Scientist: A glutamate on a loop of our target, a DUF211 domain-containing protein from Thermoprotei, sits among the side chains of a nanobody binder.

The target sequence is: MNTFKYRTWYLDNDLQVRGWVPSNSDIGVTKLTLDVLKPREISITDLALALGEIKGINNVEIYVTEVDAKTETLKITISGWNIPPEEIEELINKYGSIRSIDAVVVSRKRQ

The starting nanobody is: QWQLVESGGGLVQAGGSLRLSCTASGFTVSDYVMGWYRQTAGNEREWVAVIFPTGSTSYADSVKGRFTISRDNAKNTVYLQMNSLKPEDTAVYYCAAIDFSGGITHHWGQGTPVTVSS

Co-folded model of the target and the binder:
């Protein structure tokens, strides 16, 4: 029965306790908004295309919200069905520094 | 510890070519954004070329079509092929890895001087 877990960044969330974790995928992350700082030499086009290859993602929007001498601040909005936040964050961290996750939308699939 | 060692700089005539090398230790070059930068006396270090973990590349306008960044993952080495060199390309060239853990940190090599004479 179990294990383990709690969930988590290093532990796997092995809490498939019966009825406790809805395993039939009725609920999924559908939108994620992040605030990211990047050096000026890094292309937002390359980042957007790389994110768009992740399974579950349908749309990637990147807005440059502030420009400093050496860095740019990005608002990144990713939407789709059951998008994987951990994989998204790992990819973004190869292109810039995540300052915050500003929004997460979880939606229930009807029917 | 991360180390980056540049080599290949020197004196070259205008119109000539040089190939710079940057060998890394302590990390894998294909895991990071790697770049070449250059600096002249009295000025800030400026971006020249970058190569992304995916292998995509990007260049400053002043070097497009003349310089090519590449990497050899088996040797853990990044290169800058510099063709059609101009006196304005005279600078100390630095290799860097960009580390995004905890902000943005450039890990610099020691630099390799390039002089282009007319």
């Amino acid at each position: 029965m179990n294990t383990f877990k709690y969930r988590t960044w290093y532990l796997d969330n092995d809490l498939q306790v019966r009825g406790w974790v809805p395993s039939n995928s009725d609920i999924g992350v559908t939108k994620l908004t992040l605030d990211v700082l990047k050096p000026r030499e890094i292309s937002i086009t390359d980042l957007a295309l790389a994110l768009g290859e992740i399974k579950g993602i349908n749309n990637v929007e990147i807005y440059v919200t502030e420009v400093d001498a050496k860095t740019e601040t990005l608002k990144i909005t990713i939407s789709g069905w059951n998008i994987p936040p951990e994989e998204i964050e790992e990819l973004i961290n190869k292109y810039g520094s995540i300052r915050s996750i500003d929004a997460v939308v979880v939606s229930r699939k009807r029917q | 510890q991360w180390q980056l060692v540049e080599s290949g700089g020197g004196l070259v005539q205008a119109g000539g070519s040089l190939r710079l090398s940057c060998t890394a230790s302590g990390f894998t070059v294909s895991d990071y954004v790697m770049g070449w930068y250059r600096q002249t006396a009295g000025n800030e270090r400026e971006w020249v070329a970058v190569i992304f973990p995916t292998g995509s590349t990007s260049y400053a306008d002043s070097v497009k079509g003349r310089f090519t960044i590449s990497r050899d993952n088996a040797k853990n080495t990044v290169y800058l092929q510099m063709n059609s060199l101009k006196p304005e390309d005279t600078a100390v060239y630095y290799c860097a890895a960009i580390d995004f853990s905890g902000g943005i940190t450039h890990h610099w090599g020691q630099g390799t001087p390039v002089t282009v004479s007319s």

How do they meet?

Colleague: All the structures and outcomes here are computed, not measured. With each chain numbered sequentially, that glutamate is target Glu41. It hydrogen-bonds to binder Tyr37 and His106 and rests against Trp47, Val50 and Ile98. Its neighbour, target Ile42, meets side chains from all three CDRs.

Scientist: Binder Thr54, in CDR2, only grazes target Tyr95. Is Thr54→Met predicted to bind better, worse or the same?

Colleague: About the same, so the start remains the current lead. Methionine also just brushes Tyr95, apparently adding little.

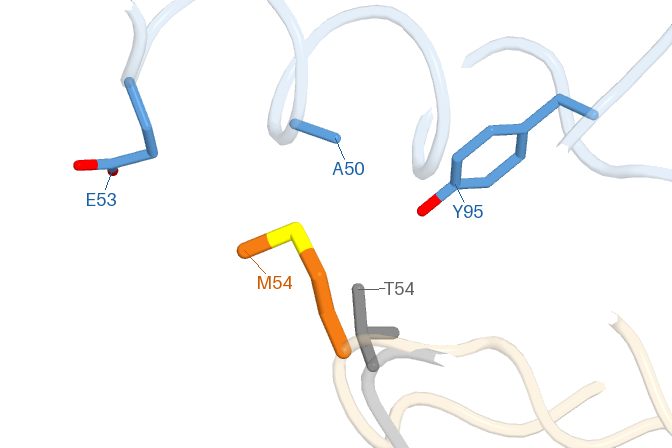
Thr54→Met, with the old side chain gray, the new one orange, and target Ala50, Glu53 and Tyr95 blue. The close-ups each come from a single predicted structure, whose polar contacts are dashed; the text follows the consensus of the predictions, so the two can differ.

Scientist: Binder Phe100, in CDR3, nestles against target Pro39, Ile42 and the stretch from Asn93 to Gly96. Does Phe100→Tyr lose affinity?

Colleague: Yes, predicted affinity drops. No reliable pose emerges, but the added hydroxyl may lack room or a partner.

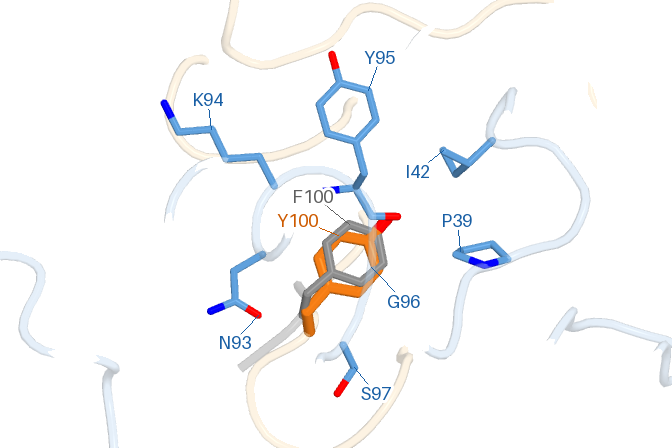
Phe100→Tyr beside target Pro39, Ile42 and Asn93 through Ser97.

Scientist: Binder Phe52, in CDR2, lies against target Ile42 and Tyr95. With Phe52→Trp, would the complex be more or less stable?

Colleague: Less stable, as modelled. The new contacts are uncertain, though the double ring may be too bulky for this space.

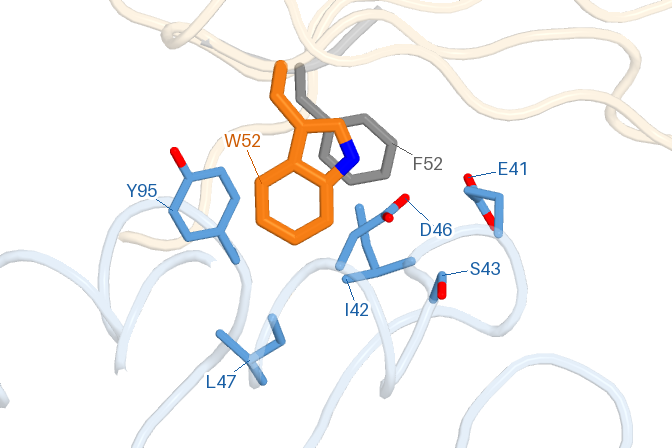
Phe52→Trp near target Ile42, Ser43, Asp46 and Tyr95.

Scientist: Binder Ser56, also in CDR2, just reaches target Asp46. Could Ser56→Ile give a tighter hold?

Colleague: No, a looser hold is predicted, with no dependable pose. A branched, nonpolar side chain probably makes a poor neighbour for a carboxylate.

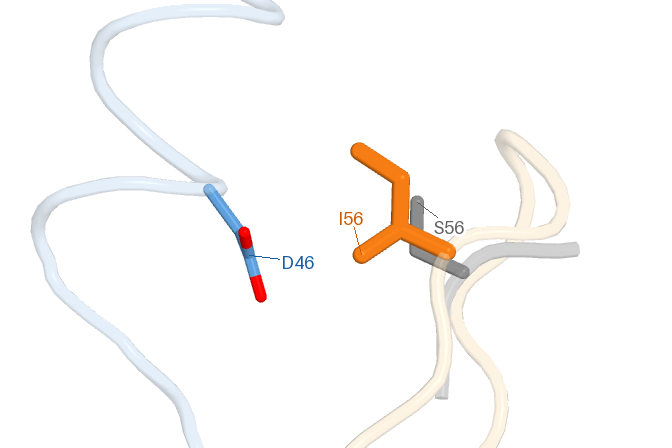
Ser56→Ile beside target Asp46.

Scientist: Back at binder Phe100, against target Pro39, Ile42 and Tyr95, does Phe100→Gln help or hurt?

Colleague: It hurts predicted binding badly. The binder's placement is unclear, but a flexible, polar amide seems a poor substitute for a broad hydrophobic ring.

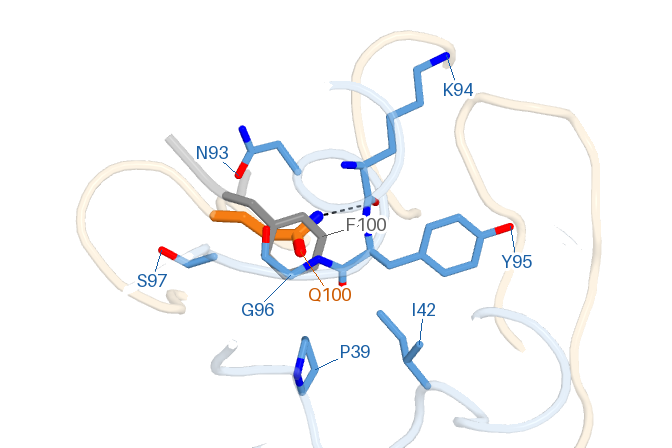
Phe100→Gln with target Pro39, Ile42 and Asn93 through Ser97.

Scientist: At that same patch, is Phe100→Asp predicted to improve on the current lead?

Colleague: No, it is a large step backward, without a trustworthy pose. Aspartate presumably gives up the ring's packing and brings a charge that is costly to bury.

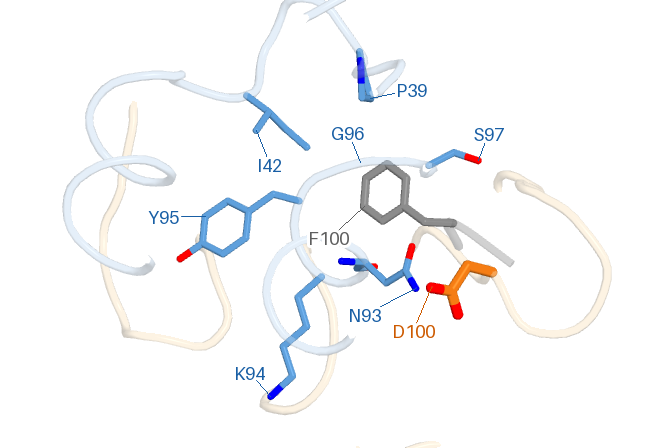
Phe100→Asp laid onto the earlier design's pose, near target Pro39, Ile42 and Tyr95.

Scientist: Binder Val33, in CDR1, rests on target Ile42. Does the Val33→Phe variant bind better, worse or the same?

Colleague: Far worse, by prediction. Its contacts can't be assigned, but I suspect the ring overfills the space beside Ile42.

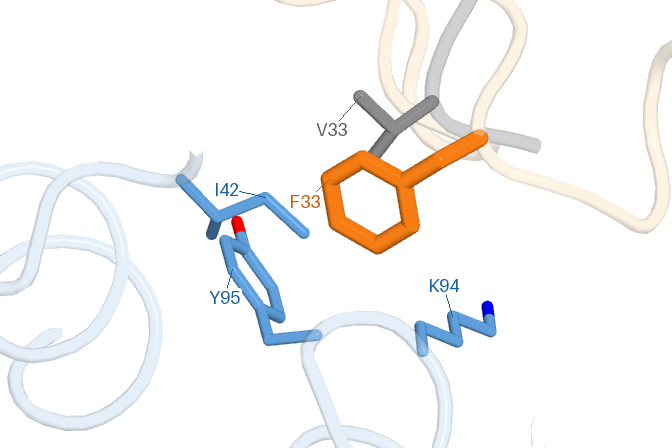
Val33→Phe near target Ile42, Lys94 and Tyr95.

Scientist: Does Ser56→Asp, where the binder's serine skims target Asp46, lose affinity?

Colleague: Yes, the computed loss is large. The pose is unresolved, but repulsion between neighbouring carboxylates is a plausible cause.

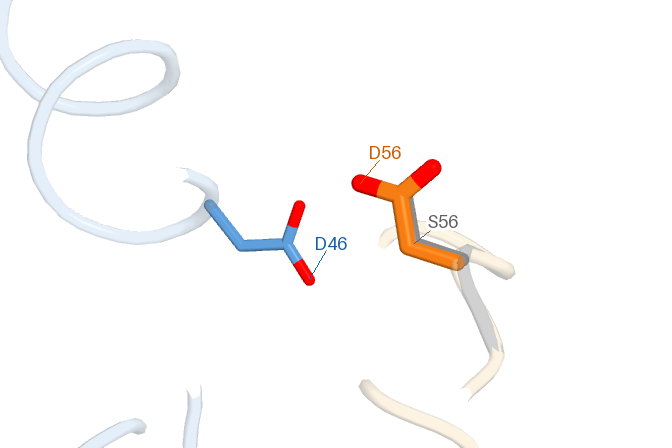
Ser56→Asp superimposed on the earlier design's pose, beside target Asp46.

Scientist: If Val33→Met replaced the binder's valine against target Ile42, would the complex be more or less stable?

Colleague: It is expected to be less stable, again with uncertain geometry. Methionine is probably too long, though its flexibility may explain why it costs less than phenylalanine.

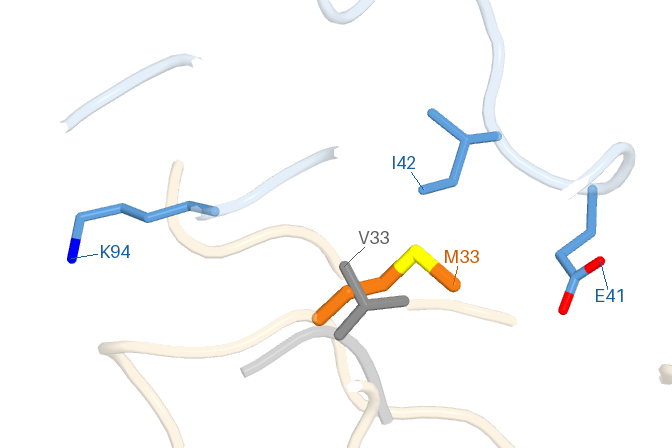
Val33→Met with target Glu41, Ile42 and Lys94.

Scientist: Binder His106, in CDR3, hydrogen-bonds to target Glu41. Could His106→Tyr tighten the hold?

Colleague: Yes, the predicted hold is tighter, and this becomes the current lead. Tyrosine keeps the bond to Glu41 and also leans on target Pro39, a ring-on-proline contact that may explain the gain. Elsewhere, binder Phe52 picks up target Ser43, while binder Ile98 leaves Glu41.

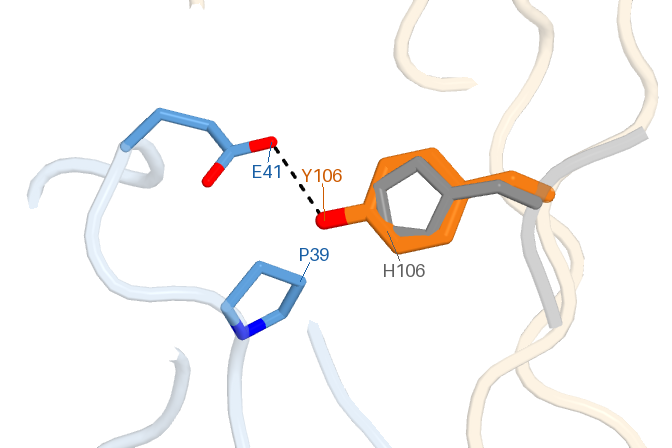
His106→Tyr beside target Pro39 and Glu41.

Scientist: Binder Ser58, in CDR2, makes only glancing contact with target Glu41. Does Ser58→Asn help or hurt?

Colleague: It helps predicted binding and joins Tyr106 in the current lead. Asparagine hydrogen-bonds to the backbone of Glu41, probably because it reaches farther than serine. Binder Ile98 also returns to Glu41 and lets go of target Pro39.

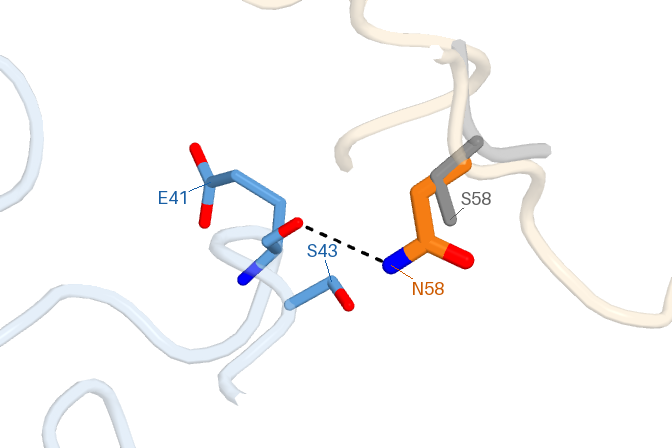
Ser58→Asn near target Glu41 and Ser43.

Scientist: Binder Phe52 now contacts target Ile42, Ser43, Asp46 and Tyr95. Is Phe52→Tyr predicted to be an improvement?

Colleague: Yes, and it is carried forward with Asn58 and Tyr106. Tyrosine retains those contacts and adds hydrogen bonds to the target backbone at Glu41 and Ser43. Unlike tryptophan, it seems to preserve the ring's fit while placing a polar group where the loop can use it.

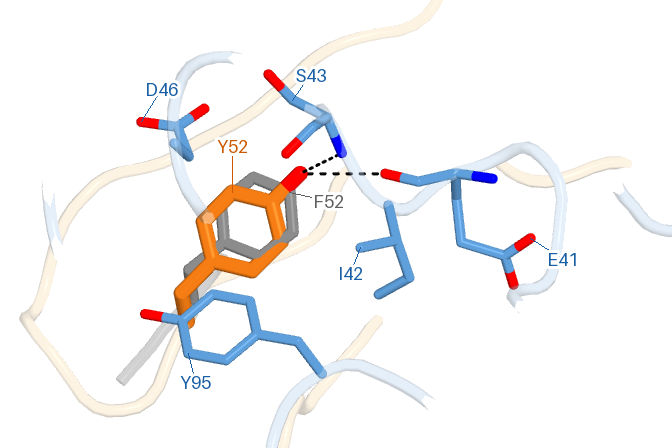
Phe52→Tyr among target Glu41, Ile42, Ser43, Asp46 and Tyr95.

Scientist: In the current lead, binder Ser56 hydrogen-bonds to target Asp46. Is Ser56→Asn better, worse or the same for binding?

Colleague: About the same in the predictions, so serine stays. Asparagine also bonds to Asp46, suggesting that either small, neutral, polar side chain serves.

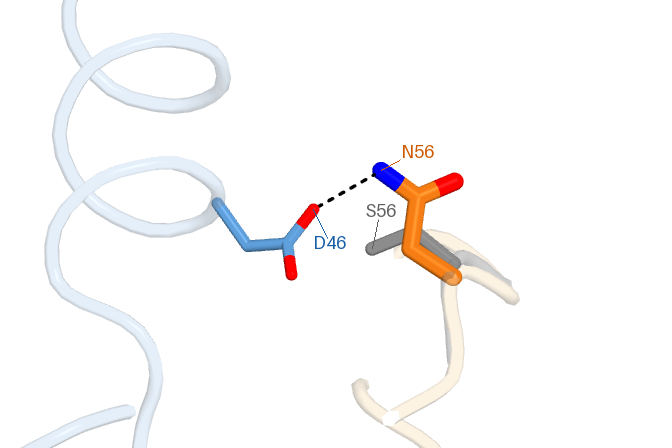
Ser56→Asn beside target Asp46.

Scientist: Binder Val33 still sits against target Ile42. Does Val33→Leu lose affinity?

Colleague: Yes, modelled affinity falls. Leucine keeps the Ile42 contact, but binder Tyr52 trades its bond to the Glu41 backbone for one to target Asp46. Binder Ser56 loses its bond to Asp46, and binder Ile98 comes off Glu41. The extra bulk appears to disturb the surrounding interface.

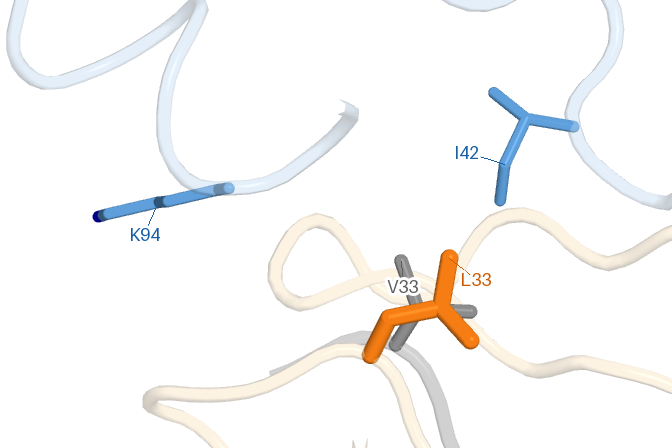
Val33→Leu near target Ile42 and Lys94.

Scientist: With Val33→Trp at that same Ile42 contact, would the complex be more or less stable?

Colleague: Far less stable, as computed. Tryptophan presses on target Glu41 and Ile42, binder Asp31 gains a salt bridge to target Lys94, and binder Ile98 regains target Pro39. However, binder Tyr37 and Val50 stop packing against Glu41, and Ser56 loses its bond to Asp46. The large ring likely displaces contacts worth more than those it brings.

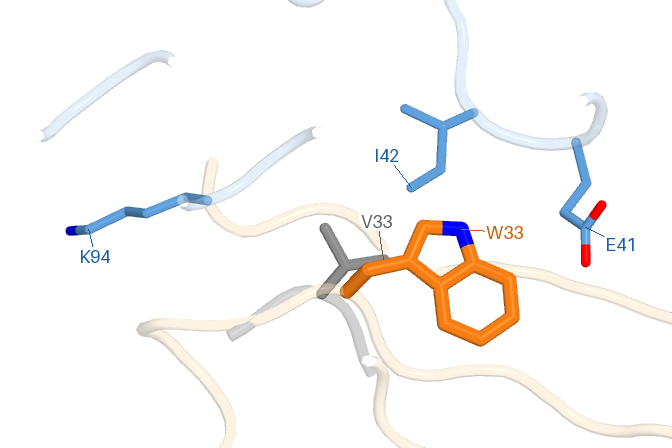
Val33→Trp with target Glu41, Ile42 and Lys94.

Scientist: In the current lead, binder Asp31 of CDR1 hardly reaches target Lys94. Could Asp31→Trp give a tighter hold?

Colleague: No, the expected hold stays similar, and aspartate remains. Tryptophan also only grazes Lys94, so this position is probably too peripheral to matter much.

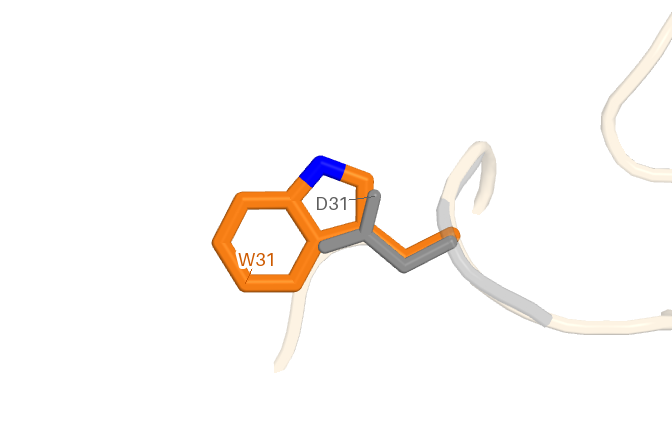
Asp31→Trp, with no target residue close enough to be drawn.

Scientist: Binder Thr54 now brushes target Ala50 and Tyr95. Does Thr54→His help or hurt?

Colleague: Neither, by prediction, so threonine stays. Histidine rests on Tyr95 and hydrogen-bonds to it. Meanwhile, binder Tyr52 switches a bond from the Glu41 backbone to target Asp46, binder Ser56 loses its Asp46 bond, and binder Phe100 parts from target Ile42. The gains and losses may cancel.

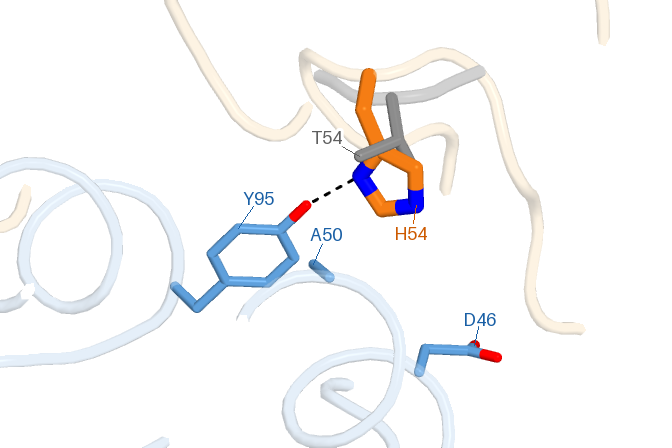
Thr54→His near target Asp46, Ala50 and Tyr95.

Scientist: Which variant ranks highest overall?

Colleague: Phe52→Tyr + Ser58→Asn + His106→Tyr. It is predicted to bind far better than the start, and its interface is modelled with confidence.

Its sequence is: QWQLVESGGGLVQAGGSLRLSCTASGFTVSDYVMGWYRQTAGNEREWVAVIYPTGSTNYADSVKGRFTISRDNAKNTVYLQMNSLKPEDTAVYYCAAIDFSGGITYHWGQGTPVTVSS

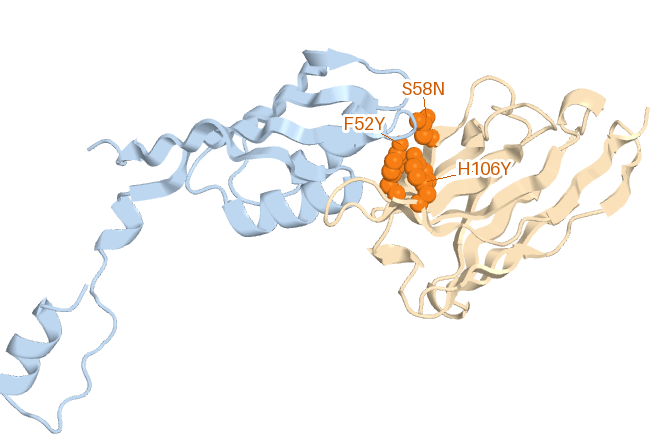
The whole final complex, with the target pale blue, the binder pale orange and side chains that differ from the start as orange spheres.

Scientist: So what does this target want from a binder?

Colleague: The predictions favor surrounding the target's Glu41 loop with both packing and hydrogen bonds. Binder Tyr37 and Tyr106 bond to the glutamate, while Trp47, Val50 and Ile98 lie against it. Tyrosine at binder position 52 and asparagine at 58 reach the loop's backbone.

They also favor phenylalanine at binder position 100, against target Pro39, Ile42 and Asn93 through Gly96, a compact valine at 33 against Ile42, and a neutral hydrogen-bond donor such as serine or asparagine at 56, facing target Asp46. Binder Ile104 covers target Leu37 through Pro39, and binder Glu44 forms a salt bridge with target Lys70, though no variant tests either.

In the binder, the predictions argue against larger side chains at 33, tryptophan at 52, a greasy or acidic residue at 56, and polar groups at 100, even a hydroxyl on the ring. The mutations tried at 31 and 54 make little difference. Added polar groups appear most useful where they find a partner and leave the existing packing in place.